Q: The target is a DUF5666 domain-containing protein from a Candidatus Rokubacteria bacterium: MKMKAKNAQGTVKSASPDSVVVAGKEKAKDTEWTFAVDSKTAIRKSGKAITAADLKPGDQVQVRYMDHEGKATAVAIQVKPGANAAKSTAPPAEKK

The starting design is a 65-residue minibinder: SMEDYREFRRFQVMLARRAERRVAREGKGMSGAEKDRYYWKLLNEYMPLVEAKAEEIERRAAANN

Structure prediction before any mutation:
């Protein structure tokens, strides 16, 4: 038995009420995870709790998960703030 | 065992809920992005607790052999 919490980062490829597929990189290698989710999974976006149904393809996410017998189960999923928007630090898109 | 796996998951869910409550309590006035960063920072700060729980479960499982 191996008990370990893991993290993944990537882009949502698809989401349903009970699973979320995320594509990302692990040590510069393309990796795809299929995470089981349920009502206990803490899913958050923009500082608020949401559900798996609110996840959209293209969302950038961080996932805390557990791996058991080849199955990944998400404990927490957070939609990351938009990197460009967060980097630009709040002026609305009124440049020019 | 499955019971051990469920215990480990329940512990991690409890910590995630603790982090959510702390962000709600301490994050008044924060933007959504600031709350997101603080929430994940708390989850990372809780990792030693998660690792200690995993070691406890594994040690208990090994002792049963």
């Amino acid at each position: 038995m191996k008990m370990k919490a893991k993290n993944a980062q990537g882009t949502v490829k698809s989401a349903s009420p009970d699973s979320v597929v995320v594509a990302g990189k692990e040590k510069a290698k393309d990796t795809e995870w299929t995470f089981a989710v349920d009502s206990k999974t803490a899913i958050r976006k923009s500082g608020k709790a949401i559900t798996a149904a609110d996840l959209k393809p293209g969302d950038q996410v961080q996932v805390r998960y557990m791996d058991h017998e080849g199955k990944a189960t998400a404990v927490a999923i957070q939609v990351k703030p938009g990197a460009n928007a967060a980097k630009s630090t709040a002026p609305p898109a009124e440049k020019k | 065992s499955m019971e051990d796996y469920r215990e480990f998951r329940r512990f991690q869910v409890m910590l995630a809920r603790r982090a959510e409550r702390r962000v709600a309590r301490e994050g008044k006035g924060m933007s959504g992005a600031e709350k997101d960063r603080y929430y994940w920072k708390l989850l990372n700060e809780y990792m030693p607790l998660v690792e200690a729980k995993a070691e406890e479960i594994e040690r208990r499982a090994a002792a049963n052999n």

How does it sit?

A: Two helices lie against the target's strands and loops. On the first, Y5, F8, R9 and Q12 gather around target M66. On the second, D36 meets the target's S46–G47 loop, W40 covers target Q62, V63, R64 and Q78, and E58 reaches target M3. Nothing here is measured; all structures and binding effects are a model's predictions.

Q: Is the candidate with binder mutations R9M and G32Q worth synthesizing for tighter binding?

A: Likely yes: it is predicted to bind better, and becomes the parent for further mutations. R9 forms a salt bridge with target D38 but sits near the positive K40; neutral M9 rests against both, plausibly relieving repulsion. Q32 leans on target S46, which glycine only grazes. Either change could be responsible.

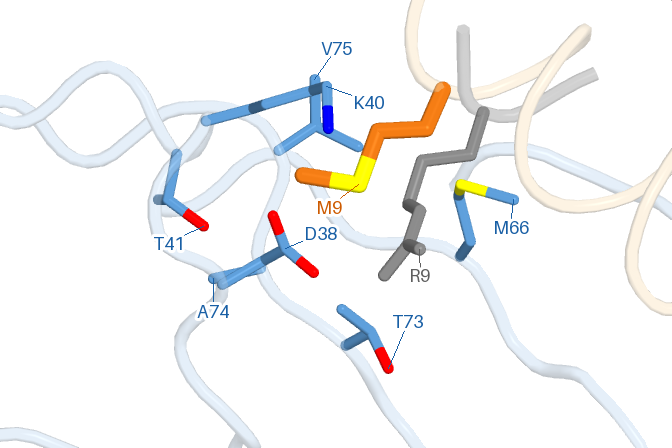
R9M near target D38, K40 and M66, with the old side chain gray, the new one orange and target residues blue. Only one of the repeated predictions is pictured each time, with dashes for its possible hydrogen bonds; the text counts only contacts that most of the models share.

Q: How would you characterise the outcome of E20I with Y39F?

A: Predicted binding improves, and both carry forward. I20 gives up a salt bridge to target R44, while F39 keeps its contact with R44 and adds target A76. Shedding the hydroxyl may suit that small nonpolar neighbour, though this pair cannot assign credit.

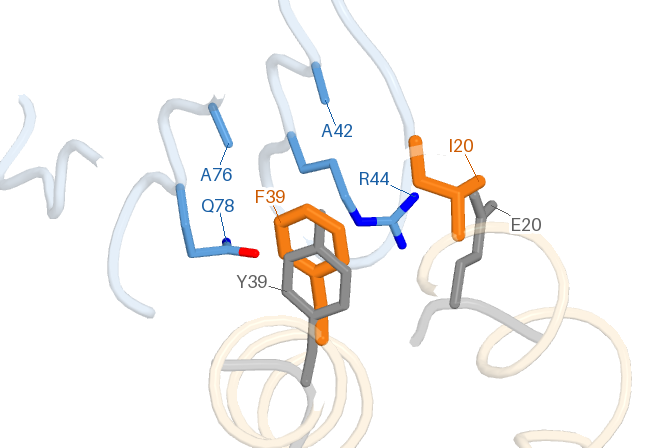
Y39F and E20I beside target A42, R44 and A76.

Q: Do F8S and D36L reduce affinity?

A: Yes, predicted affinity falls sharply. The candidate has no reliable placement, so its contacts are unknown. It removes both the ring lying against target M3, K4 and M66 and the carboxylate beside target G47 and Q78; either loss could matter.

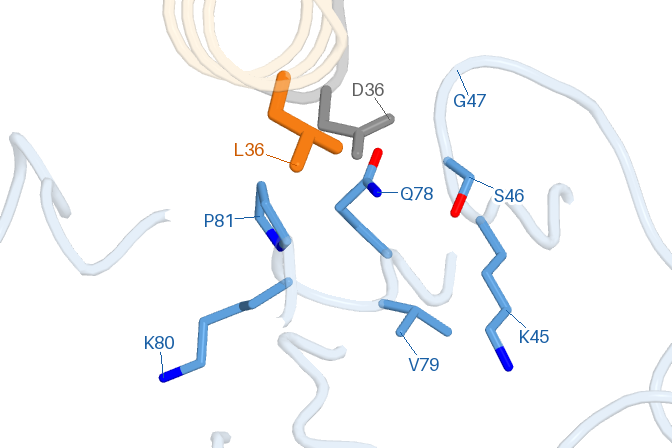
D36L laid onto the parent's pose, near target S46, G47 and Q78.

Q: Is Q32G with R37A better, worse or the same as the parent?

A: Worse, by prediction. G32 trades contact with target S46 for a backbone hydrogen bond to G47, and R37 has no steady partner to lose. Binder D36 also loses its hydrogen bond to target Q78 and contact with P81, so the cost may be indirect.

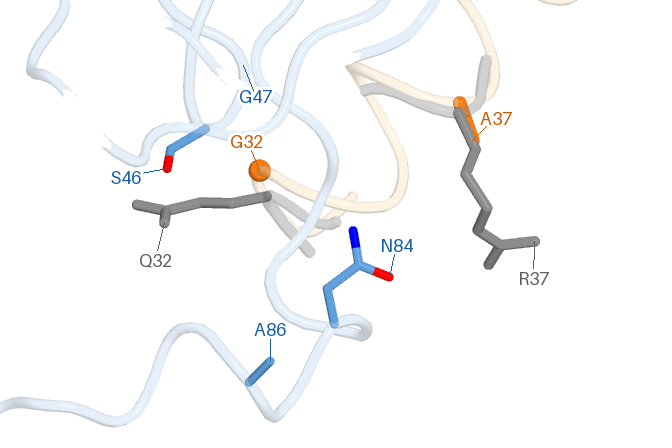
Q32G and R37A with target S46 and G47.

Q: Should I expect Y5Q with F8L to boost binding?

A: No, expect a decline. Q5 hydrogen-bonds to target H68 but gives up tyrosine's hold on M66 and T73, while L8 no longer reaches target K4. The two rings probably cover this methionine-rich patch more fully.

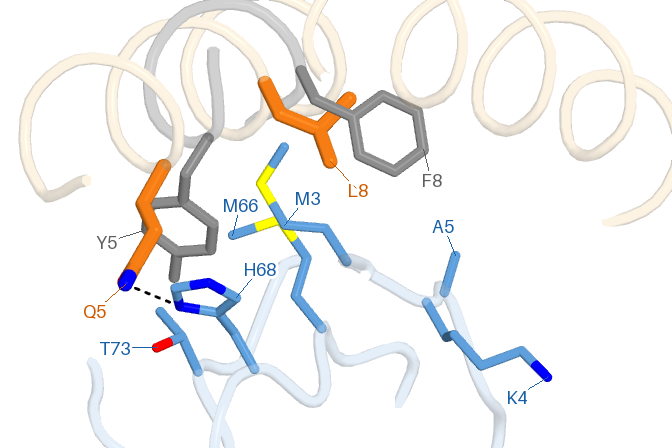
Y5Q and F8L against target M3, K4, M66, H68 and T73.

Q: Is the reversion F39Y worth making?

A: No, it is predicted to bind worse. Tyrosine still meets target R44 but loses A76. As the only mutation, it shows that phenylalanine is favored here, perhaps because a hydroxyl is awkward to bury beside alanine.

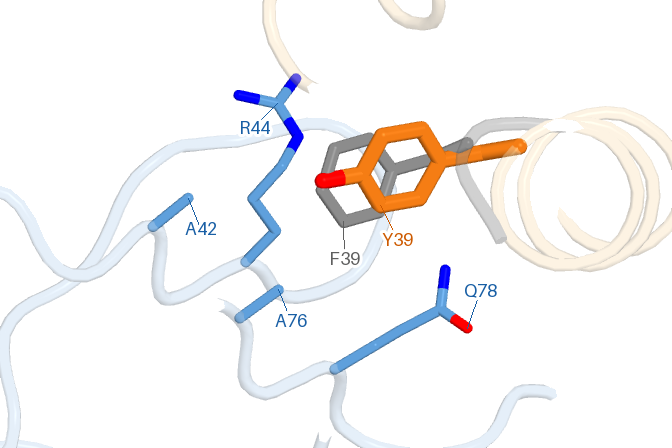
F39Y beside target R44 and A76.

Q: Characterise the binding outcome of E58Y.

A: Binding improves in the model, and Y58 joins the parent. Glutamate's hydrogen bond to the backbone of target M3 gives way to a ring lying against M1 and K2. Binder E55 also gains a salt bridge to target K2. Together these may hold the target's N-terminal end more snugly.

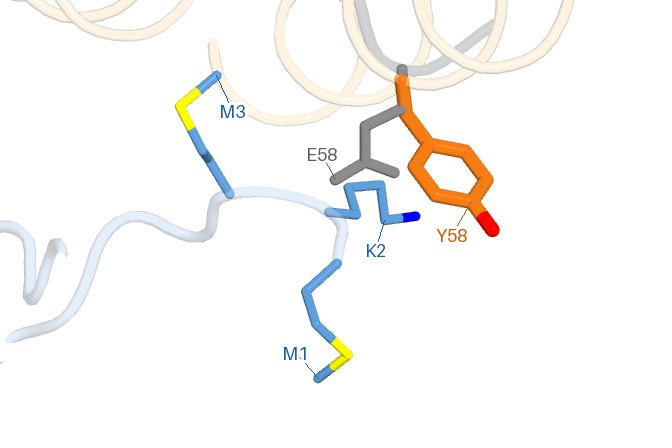
E58Y beside target M1, K2 and M3.

Q: Does Q12M with W40E lower affinity?

A: Yes, computed affinity drops steeply. W40 spans target Q62, V63, R64 and Q78, a surface that glutamate hardly reaches. M12 keeps target V75 and exchanges M66 for A5. Losing the broad indole is the likelier cause, although it is not isolated.

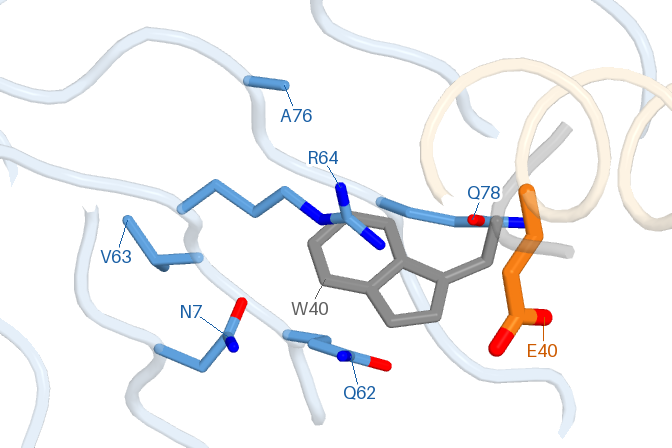
W40E over target Q62, V63, R64 and Q78.

Q: How does L43M with N44D compare with the parent?

A: It is predicted to be worse. Locally it looks attractive: M43 engages target R64 more than leucine does, and D44 turns a hydrogen bond with that arginine into a salt bridge. But binder D36 loses its hold on target S46 and G47, which may outweigh those gains.

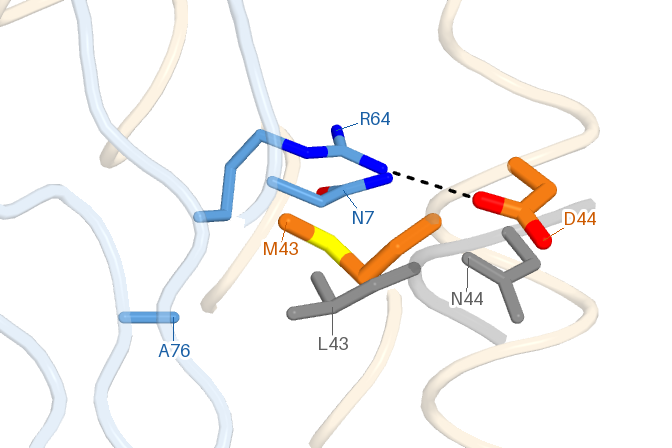
N44D and L43M around target R64.

Q: Should I expect a boost from F8Y?

A: No, expect weaker binding. Tyrosine keeps target M3 and M66 but loses K4, and binder M47 slips off target A5. The added hydroxyl seems a poor match for this largely nonpolar site.

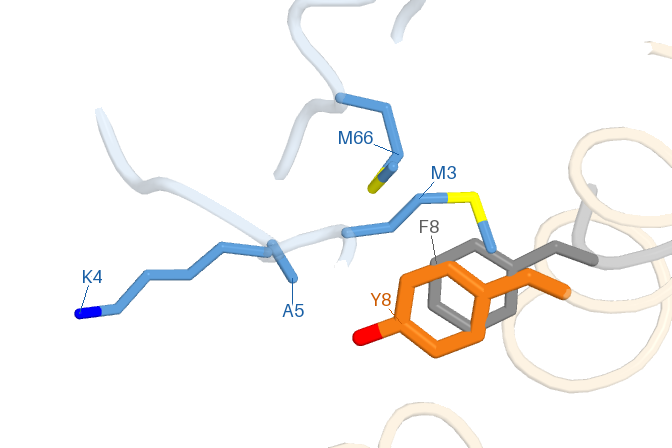
F8Y among target M3, K4, A5 and M66.

Q: Is D36L alone worth synthesizing?

A: No, its predicted binding is far worse. Aspartate hydrogen-bonds to target Q78 and the G47 backbone while touching S46 and P81. Leucine, whose side chain cannot hydrogen-bond, merely rests on Q78. This suggests a polar anchor, whose loss could also account for the earlier result with F8S.

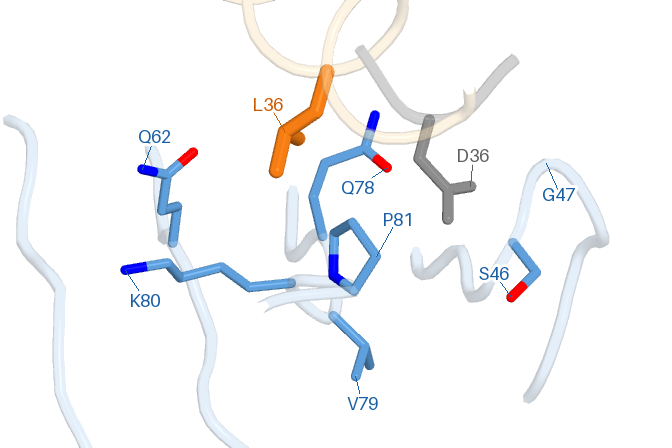
D36L near target S46, G47, Q78 and P81.

Q: What is the outcome of Q12R with M47N?

A: Modelled binding is severely impaired, with no dependable binding geometry. In the parent, Q12 touches target M66 and V75, and M47 touches target A5 and R64. Arginine might crowd the first site, or asparagine leave the second underfilled, but both are conjecture.

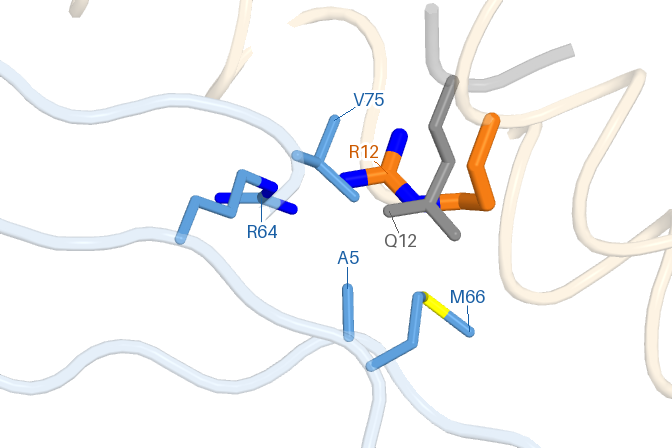
Q12R near target R64, M66 and V75.

Q: Does F8W reduce affinity?

A: Yes, a large decrease is predicted. Tryptophan retains target M3, K4 and M66 and even adds A5. However, binder Y5 loses target M3, and binder E55 loses its salt bridge to target K2. The larger ring may displace the target's N-terminal segment.

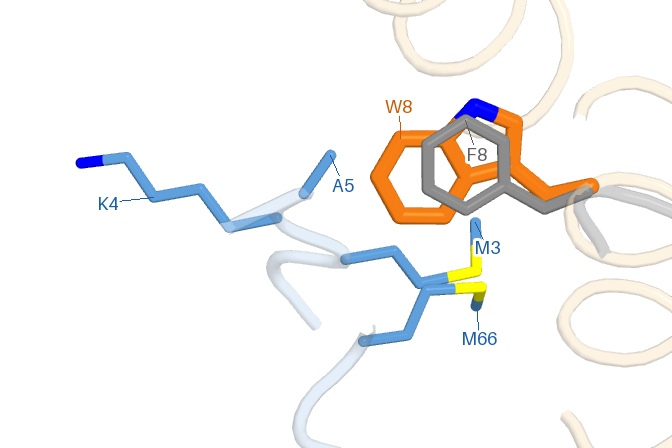
F8W among target M3, K4, A5 and M66.

Q: Is A16V with F39G better than the parent, worse or level?

A: Worse, the model predicts. V16 picks up target A76, but glycine abandons the ring's contacts with target R44, A76 and Q78. Glycine may also loosen the helix, consistent with nearby binder D36 letting go of target S46 and G47.

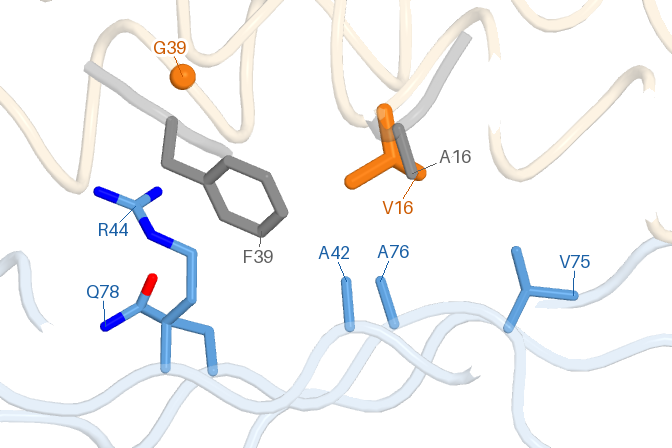
F39G and A16V near target R44, A76 and Q78.

Q: Should M9Y with Y58E strengthen binding?

A: No, expect a steep decline. Y9 adds target T73 to methionine's contacts, while E58 returns to the target M3 backbone, giving up M1 and K2. The binder's E55 salt bridge disappears, and its R10 comes near the like-charged target K40. Undoing Y58 probably contributes; Y9's share is unclear.

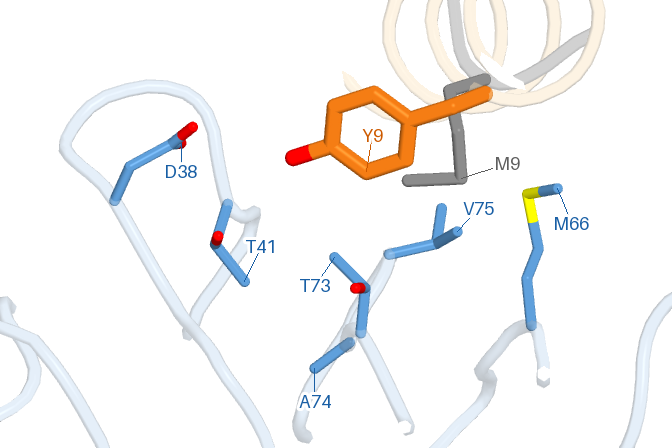
M9Y near target M66, T73 and V75.

Q: Is N44T worth making for tighter binding?

A: Probably not; predicted binding is about unchanged, so the parent keeps N44. Threonine only brushes target R64, where asparagine makes a hydrogen bond. That bond apparently adds little.

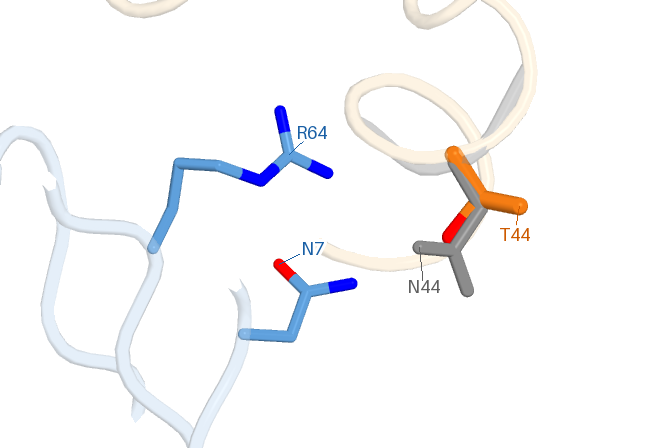
N44T beside target N7 and R64.

Q: Characterise the effect of Y5F with A16S.

A: Computed binding is essentially unchanged, and neither is kept. F5 loses the hydrogen bond to target T73 but stays against M3, M66 and H68, suggesting that the ring matters more than its hydroxyl. S16, like alanine, scarcely meets the target.

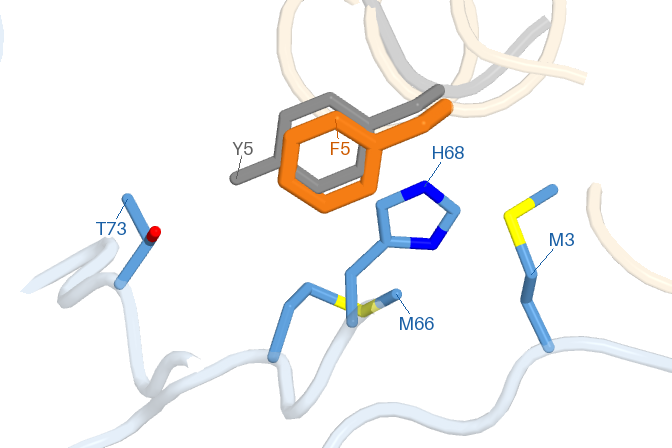
Y5F against target M3, M66, H68 and T73.

Q: Do L43V and Y58R weaken affinity?

A: Yes, affinity is predicted to decrease. V43 makes firmer contact with target R64, but R58 finds no stable partner in place of target M1 and K2. A positive side chain may be unwelcome beside that lysine, though valine could share the blame.

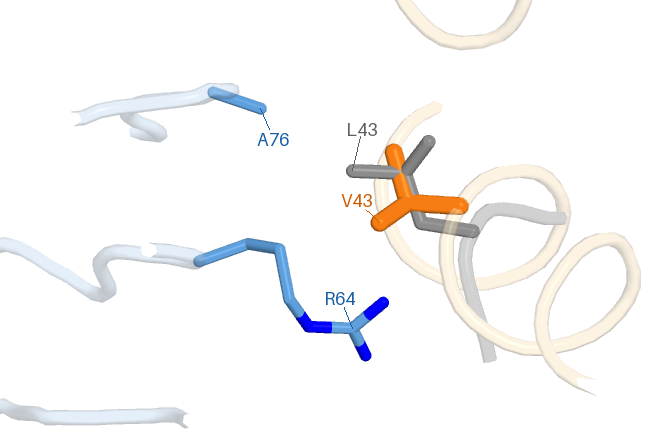
L43V beside target R64 and A76.

Q: Is A33G with D36N better, worse or the same?

A: Far worse, by prediction. G33 largely withdraws from target P81. N36 stays near target Q78 and P81 but loses S46 and the hydrogen bond to G47. As with leucine, the carboxylate appears hard to replace, although glycine's flexibility may contribute here.

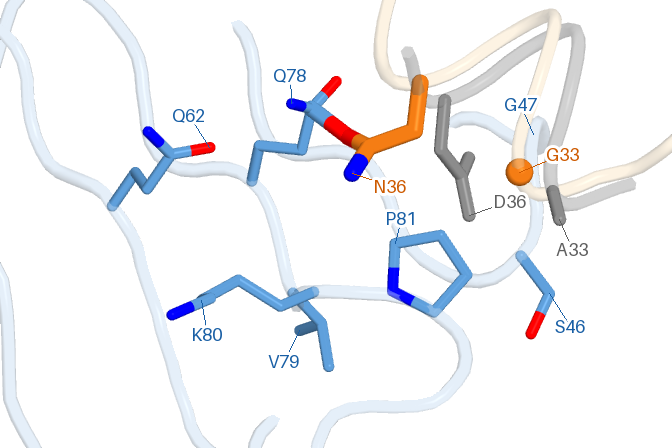
D36N and A33G near target S46, G47, Q78 and P81.

Q: Which design comes out best overall?

A: The one carrying R9M, E20I, G32Q, Y39F and E58Y, predicted to bind far better than the start, with a confidently modelled interface: SMEDYREFMRFQVMLARRAIRRVAREGKGMSQAEKDRYFWKLLNEYMPLVEAKAEEIYRRAAANN

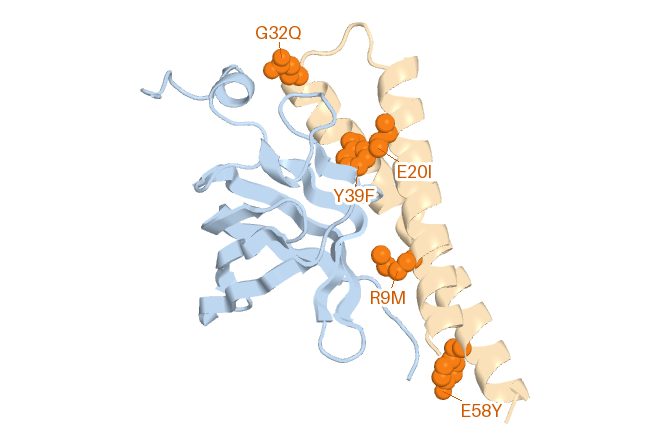
The whole final complex, with the target pale blue, the binder pale orange and side chains that differ from the start as orange spheres.

Q: What does this target want from a binder?

A: The predictions favor an aspartate anchor at binder position 36, facing target G47 and Q78, together with well-fitted aromatic rings. Single mutations support phenylalanine at 8 against target M3 and M66, phenylalanine at 39 beside target R44 and A76, and tyrosine at 58 against target M1 and K2. Paired mutations suggest, less firmly, keeping binder W40, M9, Q12, M47 and a ring at 5. The hydrogen bonds from binder Y5 and N44 look dispensable.

The predictions disfavor hydroxyls on the rings at 8 and 39, tryptophan at 8, and stripping large side chains from 39 or 40. They also warn against accepting a new contact at the expense of the binder's grip on the target's S46–G47 loop or N-terminal end.